# Working through an antibody interface with a Turicibacter DUF5659 protein

The target is a DUF5659 domain-containing protein from Turicibacter: MENKRHYIIKSIYLAKYLQQKGFELVKVKMNKFYPKHNVFLFESTEELHQAISEYHNTREELRALEQRLCHDIHE

The starting antibody Fv, with its heavy chain (HC) and light chain (LC) each numbered sequentially, is: VH: QVHLQQSGAELLRPGTSVKMSCKASGYTFTDYDMGWTKQRPGHGLEWIGDINPGNGNTNYNEKFKGKATLTADKSSSTAYMQFSSLTSEDSAIYYCAREFPMKGGEIDTTYWGQGTSVTVSS VL: DIILTQDELSNPVTSGESVSISCRSSKSLLELDEPSFFNWFLQRPGQSPQLLIYLDDLRASGVSDRFSGSGSGTDFTLEISRVKAEDVGVYYCQQSSELPPTFGGGTKLEIK

Here is the predicted structure of the unmutated complex.
């Protein structure tokens, strides 16, 4: 069995989403003074990648809606 | 899978320049920064700098600014390092290495080229 | 720059024994502005460096569970249990969070 691979997550929002989906946070490297520099580590599994894709698809749907609204402005 | 193939050994005279290459395969070249490291007996490993092949941005160890120039060619998936004004102190093995995805992404190990031996003879 | 200091092993190690390799940082890695990464590499004779441990204590893909990393702040240790002939080489510690990334001077492991 190969050593487990890991996946680095930079967004606290994505990390919280993944934890709520039941994925275990393996390690956190936090900068006390600059939280945006945090690193959230999860075990890289197919289920994790699916959840990440699901998260981003929701954001992509919102962007597509914004783009349709912008189309009306430019026409 | 991931492979970094470096150019062959160089025998050069002091005062000249050398440009070495690192051809990447088995992954998307623009997704990872490419780092360069010098190894000389008695001096261990010294990080020279890295390059983002997607946008060309570089970071240099201050020790090597003005000495090393890093470039990348997206179309050939090849990173380059040029050294100028060679001296005997530049005789070393030079490695390229794919760096960790610090912007997020899969991490399992680092991948290193086989090294390019540079000999500067007086 | 952050200086990493590695001690030399005084004698060759007997096959099957355990060994500890230490690395000390000139600056605490707990208080850096960026998340700190502390790594261990092995360079076997004639080969490129190979990652053993990253993020202080995580084993890289394909690395035997005989290798373990520990430590934080300024003091870091690599433990190698049941040392084998394939473990011969030079071990380097590295910090890769504060620019420039820096390596320790290396610790040579010999068996006999």
């Amino acid at each position: 069995m190969e050593n487990k691979r890991h996946y680095i997550i930079k967004s606290i929002y994505l990390a919280k989403y993944l934890q709520q989906k039941g994925f275990e946070l393996v390690k956190v490297k936090m900068n006390k003074f600059y939280p945006k520099h945090n690193v959230f580590l999860f075990e890289s599994t197919e289920e994790l990648h699916q959840a990440i894709s699901e998260y981003h698809n929701t954001r992509e749907e919102l962007r597509a809606l914004e783009q349709r609204l912008c189309h009306d402005i430019h026409e | 899978q991931v492979h970094l193939q470096q150019s062959g050994a160089e025998l050069l005279r002091p005062g000249t320049s050398v440009k070495m290459s690192c051809k990447a395969s088995g992954y998307t070249f623009t997704d990872y920064d490419m780092g360069w490291t010098k190894q000389r007996p008695g001096h261990g490993l010294e990080w020279i700098g890295d390059i983002n092949p997607g946008n060309g941005n570089t970071n240099y160890n201050e020790k090597f600014k003005g000495k090393a120039t890093l470039t990348a060619d997206k179309s050939s998936s090849t990173a380059y390092m040029q050294f100028s004004s060679l001296t005997s102190e530049d005789s070393a093995i030079y490695y390229c290495a794919r760096e960790f995805p610090m912007k997020g992404g899969e991490i399992d190990t680092t991948y290193w080229g086989q090294g390019t031996s540079v000999t500067v003879s007086s | 720059d952050i200086i990493l200091t590695q001690d030399e092993l005084s004698n060759p190690v007997t096959s099957g024994e355990s060994v500890s390799i230490s690395c000390r940082s000139s600056k605490s890695l707990l208080e850096l502005d960026e998340p700190s990464f502390f790594n261990w590499f092995l360079q076997r004779p004639g080969q490129s460096p190979q990652l053993l441990i990253y993020l202080d204590d995580l084993r890289a893909s394909g690395v035997s569970d005989r290798f373990s990393g520990s430590g934080s702040g300024t003091d870091f240790t690599l433990e190698i249990s049941r040392v084998k002939a394939e473990d011969v080489g030079v071990y380097y510690c590295q910090q890769s969070s504060e620019l420039p990334p820096t390596f320790g001077g290396g610790t040579k492991l010999e068996i006999k």

All structures and binding effects here are model predictions, and experiments might show something different.

## CDR-L3, CDR-H3 and CDR-L1

Is LC Ser96 to His likely to harm binding? No, it is predicted to be neutral. Neither residue makes a lasting contact with the target from this CDR-L3 position, so the larger ring seems to have little to gain or disturb. The starting design remains the current lead.

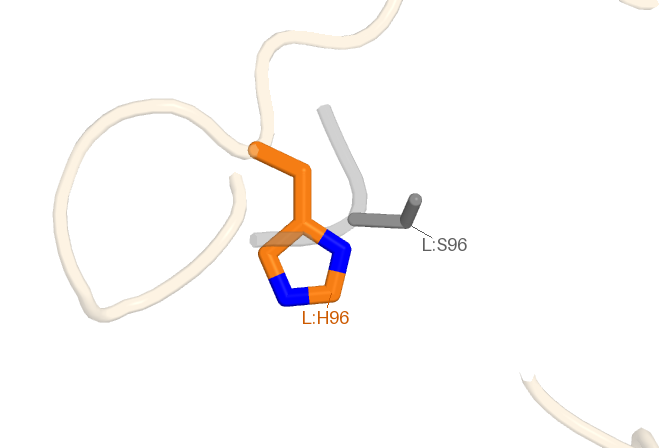
LC Ser96 to His, with the old side chain gray and the new one orange; target residues, blue in the close-ups, are too distant to appear here. Here and below, any dashes link polar atoms that lie close in one sampled model; the text counts only contacts that most of the models share.

Do HC Gly105 to Ala, HC Glu106 to Asp and LC Ser36 to Ile together favour or disfavour binding? They disfavour it in the prediction, and the design is dropped. In the lead's CDR-H3, Gly105 hydrogen bonds backbone to backbone with target Ile8, while Glu106 forms a salt bridge with target Arg5 and hydrogen bonds to target Ser44 and His49. LC Ser36, in CDR-L1, only grazes target Lys29. The mutant cannot be placed reliably on the target, and no single mutation can be blamed.

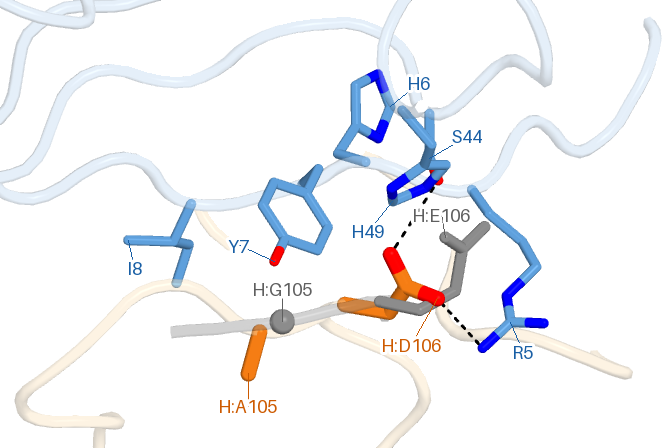
HC Glu106 to Asp and Gly105 to Ala, with target Arg5, Tyr7, Ile8, Ser44 and His49.

Do HC Gly104 to Asp, HC Gly105 to Thr and LC Pro35 to Ser make the antibody bind better? Yes, predicted binding goes up, and this design becomes the current lead. HC Gly104 only brushes the target, whereas Asp104 lies against target Tyr7 and Ile9 and hydrogen bonds to the backbone of target Lys10, a good role for a short carboxylate. HC Thr105 keeps the backbone bond to target Ile8. LC position 35 trades target His37, Asn38 and Val39 for Lys29, and the binding pose shifts. Replacing flexible glycines may also steady the loop, but the credit belongs to the combination.

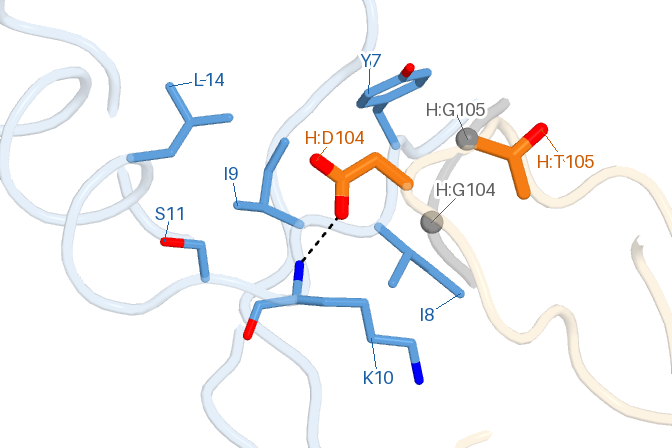
HC Gly104 to Asp and Gly105 to Thr, with target Tyr7 through Ser11 and Leu14.

Would swapping the current lead for the LC Glu34 to Asp design improve binding? No, it is predicted to be a lateral change, and Glu34 stays. The CDR-L1 glutamate rests against target Lys32, while the shorter aspartate just reaches target Met30. HC Pro101 gains a backbone hydrogen bond to target Lys10, so small losses and gains may cancel.

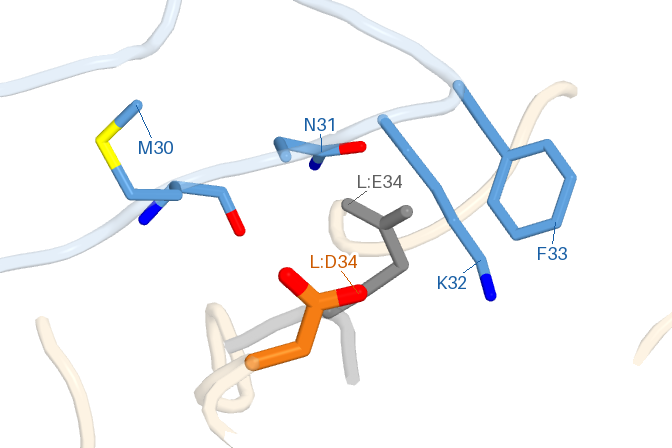
LC Glu34 to Asp, with target Met30, Asn31, Lys32 and Phe33.

## Around CDR-L2 and CDR-H3

Is LC Leu55 to Arg likely to harm binding? Yes, it is predicted to be harmful, so leucine is retained. This CDR-L2 residue lies against target Lys27 and Lys29, whose long hydrocarbon stems suit a nonpolar neighbour. Arginine would bring positive charge to an already positive patch. Repulsion is plausible, although the mutant yields no trustworthy pose in which to check it.

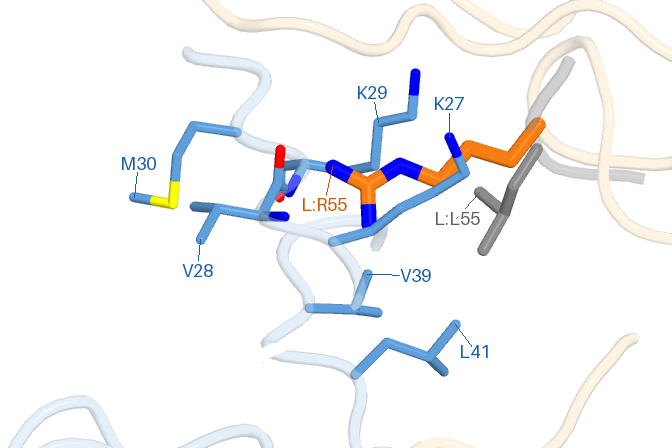
LC Leu55 to Arg, laid onto the earlier design's pose, with target Lys27 through Met30, Val39 and Leu41.

Does HC Glu106 to Ser favour or disfavour binding? It is predicted to do neither, and the lead is unchanged. Serine still touches target Tyr7 but gives up the salt bridge to target Arg5 and the hydrogen bond to target Ser44. HC Pro101 also loses contact with target Ile8. The glutamate's polar bonds apparently add little, perhaps because they only just repay the cost of shedding water.

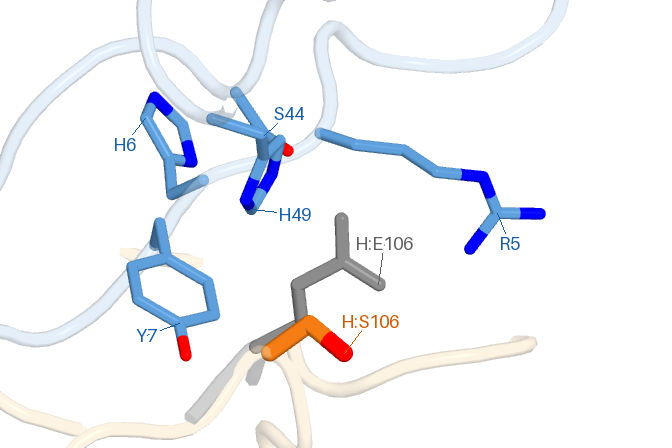
HC Glu106 to Ser, with target Arg5, His6, Tyr7, Ser44 and His49.

Does LC Arg59 to Ser make the antibody bind better? No, modelled binding stays about the same, and arginine is kept. From CDR-L2, Arg59 leans on target Asn3 and hydrogen bonds to it, while serine has no consistent partner. Elsewhere, HC Asp33 meets target Lys36 and HC Phe100 meets target Val39. Either the arginine's contact is worth little or these gains offset it.

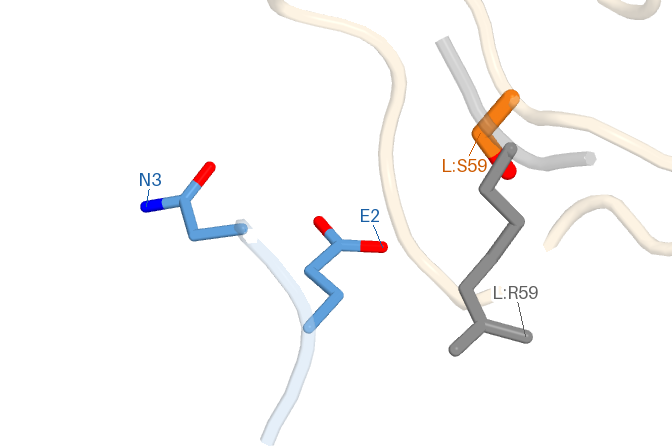
LC Arg59 to Ser, with target Glu2 and Asn3.

Would replacing the current lead with the HC Phe100 to Lys design improve binding? No, it is a predicted setback and is discarded. The contacts do not explain this: Phe100 has no stable target contact in the lead, and the mutant's placement is uncertain. The ring may support the shape of CDR-H3, or a charge may be unwelcome near target Ile8 and Val39.

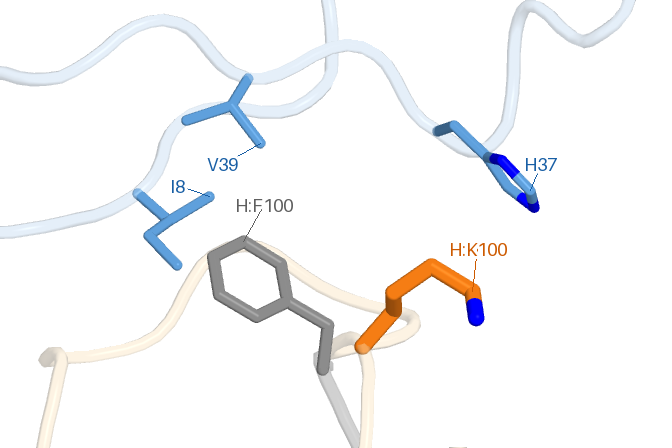
HC Phe100 to Lys, with target Ile8, His37 and Val39.

Is LC Tyr54 to Thr likely to harm binding? No, it is predicted to be beneficial, and this design becomes the current lead. The framework tyrosine hydrogen bonds to target His6, whereas threonine makes no lasting contact, and the hydrogen bond from LC Arg59 to target Asn3 also disappears. The gains lie in CDR-H3, where Phe100 settles against target His37 and Val39 and the Pro101 backbone bonds to target Lys10. Removing a bulky ring may let the heavy-chain loop seat better.

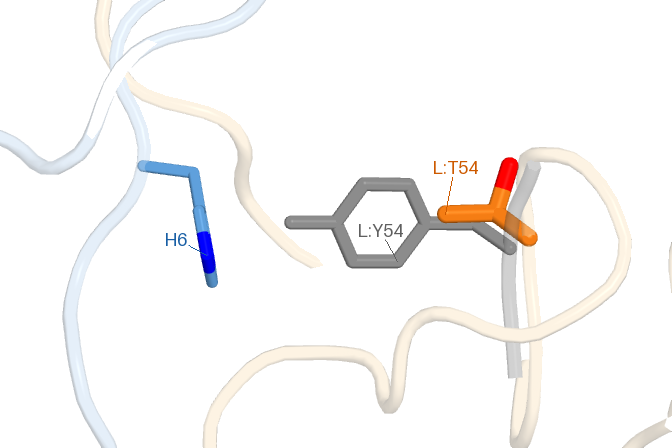
LC Tyr54 to Thr, with target His6.

## CDR-H3 and the target strand around Ile8

Does HC Pro101 to Lys favour or disfavour binding? It strongly disfavours predicted binding, and proline stays. Pro101 sits against target Ile8 and bonds through its backbone to target Lys10, while lysine does neither. The pose shifts and HC Phe100 leaves target Ile8, His37 and Val39, with HC Met102 moving onto part of that surface. Proline's rigid, nonpolar ring probably both covers the target and positions its neighbours.

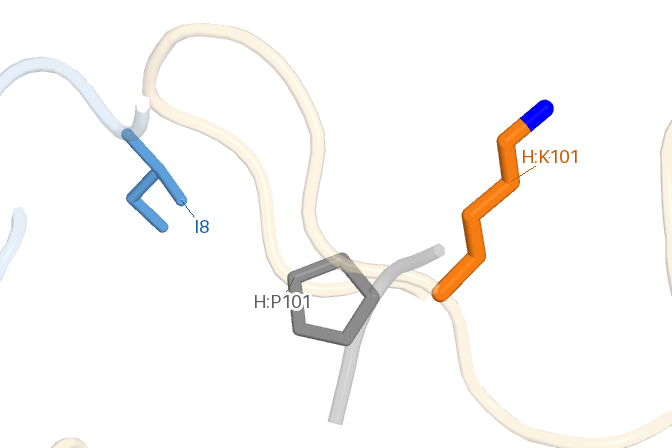
HC Pro101 to Lys, with target Ile8.

Do HC Asp104 to Gly, HC Thr105 to Gly and LC Ser35 to Pro make the antibody bind better? No, it is predicted to bind far worse, and the lead stands. Restoring these starting residues removes the aspartate that engages target Tyr7, Ile9 and Lys10. LC Ser35 by now shares a backbone hydrogen bond with target Met30, which proline, lacking an amide hydrogen, might disrupt. No dependable pose emerges, but the result supports the value of the earlier mutations as a group, even with LC Thr54 present.

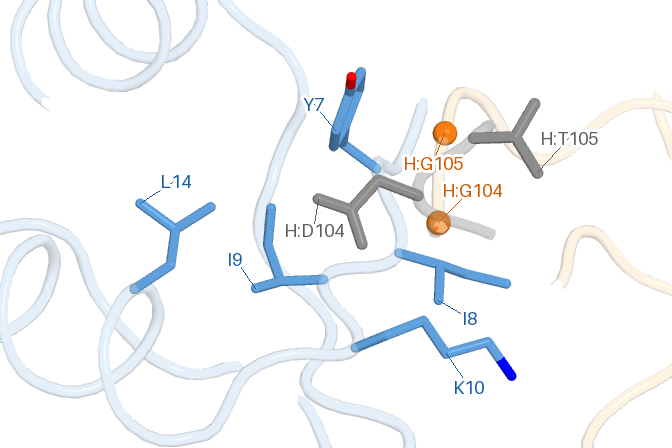
HC Asp104 to Gly and Thr105 to Gly, with target Tyr7 through Lys10 and Leu14.

Would a design with HC Asp104 to Glu, LC Leu55 to Phe and LC Leu58 to Tyr improve on the current lead? No, it is a predicted setback and is not kept. Each larger residue finds partners: HC Glu104 reaches the backbone of target Ser11 as well as Lys10, LC Phe55 exchanges target Lys27 for Val39, and LC Tyr58 hydrogen bonds to target His6. However, HC Phe100 and Pro101 come off target Ile8, and HC Glu99 loses its salt bridge to target Lys36. These losses may outweigh the gains, though which mutation causes them is unresolved.

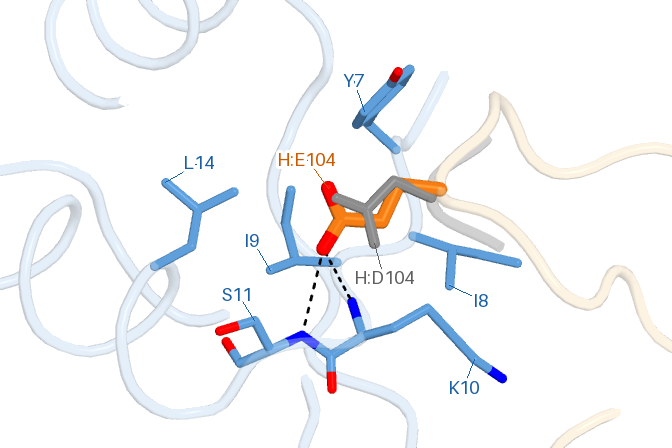
HC Asp104 to Glu, with target Tyr7 through Ser11 and Leu14.

Is HC Thr105 to Trp likely to harm binding? Yes, the predicted harm is large, so threonine remains. Tryptophan preserves the backbone bond to target Ile8 and adds packing against target Ile8 and Lys10. Yet HC Phe100 loses its hold on target Ile8, His37 and Val39. The bulky indole appears to win its own contacts at the expense of more useful ones.

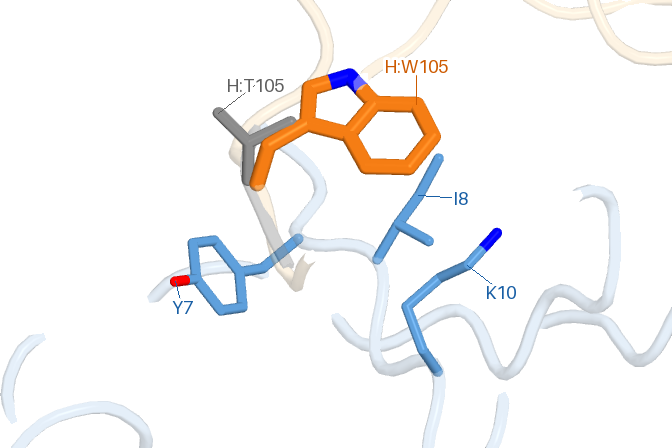
HC Thr105 to Trp, with target Tyr7, Ile8 and Lys10.

## Target Lys27 and the stretch from His6 to Lys10

Does LC Asp57 to Leu favour or disfavour binding? It disfavours computed binding by a wide margin and is rejected. The CDR-L2 aspartate forms a salt bridge with target Lys27, which leucine merely skims. LC Leu55 also loses that lysine, LC Asp33 loses its salt bridge to target Lys32, and LC Ser35 its backbone bond to target Met30. The charge pair seems to help anchor the light chain on this basic surface.

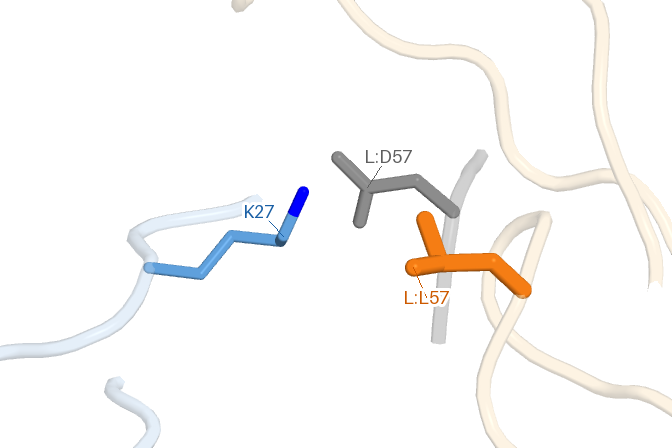
LC Asp57 to Leu, with target Lys27.

Does HC Ile107 to Phe make the antibody bind better? Yes, predicted binding rises, making this design the current lead. Both CDR-H3 residues pair with the backbone of target His6 and touch target Ile8, but phenylalanine trades contact with target Leu41 for packing against His6, which LC Leu58 now meets too. An aromatic ring plausibly suits the flat histidine. The gain comes despite losing the LC Asp33 salt bridge to target Lys32 and the backbone pairing of LC Ser35 with target Met30, suggesting that neither is essential.

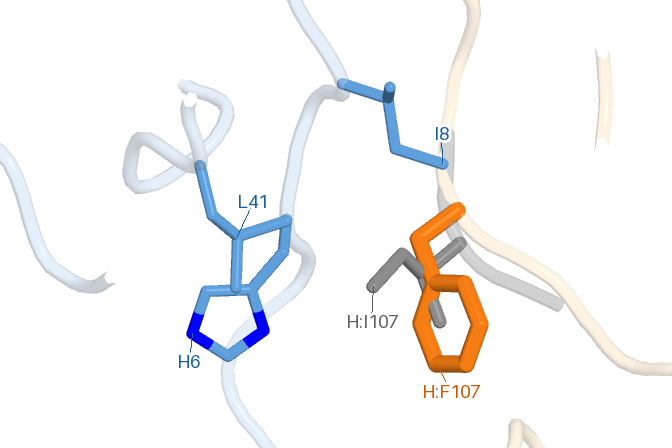
HC Ile107 to Phe, with target His6, Ile8 and Leu41.

Would swapping the current lead for the HC Pro101 to Asp design improve binding? No, it is a major predicted setback, and proline is retained. Aspartate keeps the backbone bond to target Lys10 but loses the packing against target Ile8. Since a positive and a negative replacement both fare badly, proline's shape and nonpolar surface are probably what matter here.

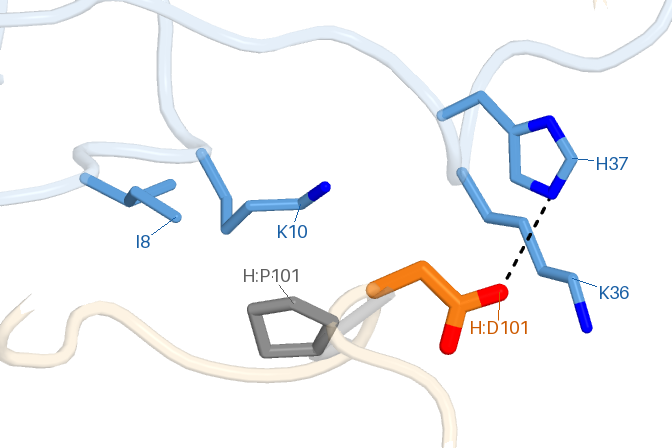
HC Pro101 to Asp, with target Ile8, Lys10, Lys36 and His37.

Is HC Asp104 to Gly on its own likely to harm binding? Yes, it is predicted to be harmful, and aspartate stays. Glycine makes a backbone hydrogen bond to target Tyr7 but gives up the packing against target Tyr7 and Ile9 and the bond to the target Lys10 backbone. LC Leu58 also slips off target His6. This single mutation isolates a contribution from Asp104, probably through its contacts, a less flexible loop, or both.

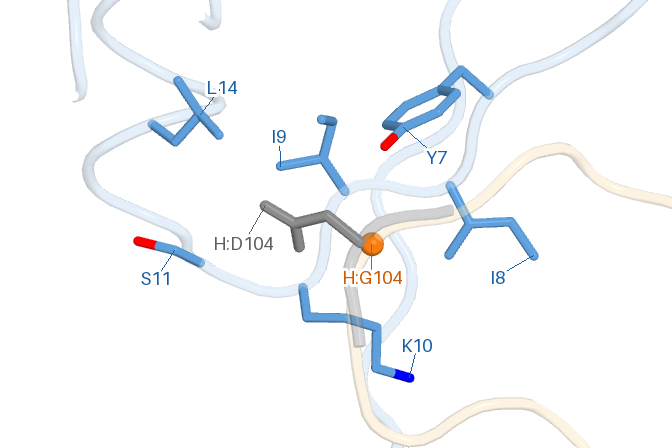
HC Asp104 to Gly, with target Tyr7 through Ser11 and Leu14.

## The whole interface

The best design overall carries HC Gly104 to Asp, Gly105 to Thr and Ile107 to Phe, with LC Pro35 to Ser and Tyr54 to Thr. It is predicted to bind far better than the starting design, with moderate confidence in the modelled interface.

Its sequence is: VH: QVHLQQSGAELLRPGTSVKMSCKASGYTFTDYDMGWTKQRPGHGLEWIGDINPGNGNTNYNEKFKGKATLTADKSSSTAYMQFSSLTSEDSAIYYCAREFPMKDTEFDTTYWGQGTSVTVSS VL: DIILTQDELSNPVTSGESVSISCRSSKSLLELDESSFFNWFLQRPGQSPQLLITLDDLRASGVSDRFSGSGSGTDFTLEISRVKAEDVGVYYCQQSSELPPTFGGGTKLEIK

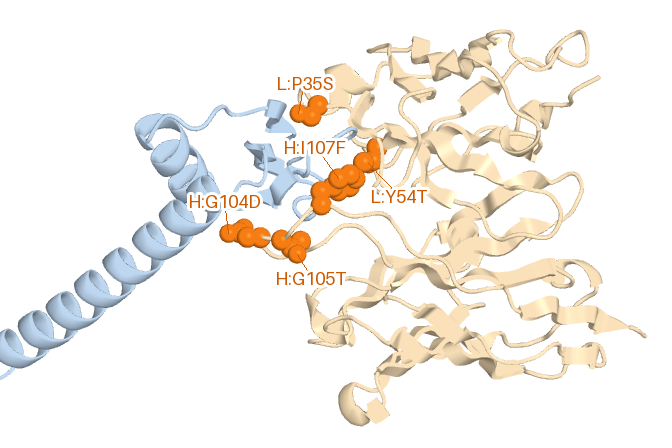
The final complex, with the target pale blue, the binder pale orange and side chains that differ from the start as orange spheres.

The predictions favour a CDR-H3 that pairs with the backbone of target His6 and Ile8 through HC positions 107 and 105, with an aromatic residue at 107 and a modest one such as threonine at 105. They favour HC Phe100 and Pro101 as nonpolar cover for target Ile8, and HC Asp104 reaching the backbone of target Lys10.

Target lysines are best met by acidic and nonpolar partners, particularly LC Asp57 and Leu55 at target Lys27. LC Asp56 pairs with target Lys29, and HC Asp33, Asp50 and Glu99 with target Lys36, though these are untested by mutation. Threonine is preferred to tyrosine at LC 54, while HC 106 and LC 34, 59 and 96 tolerate the single substitutions tried.

The predictions argue against lysine at HC 100, either charge at HC 101, glycine at HC 104, great bulk at HC 105, positive charge at LC 55 and losing the acid at LC 57. They also disfavour gaining new contacts at the cost of pulling HC Phe100 away from target Ile8.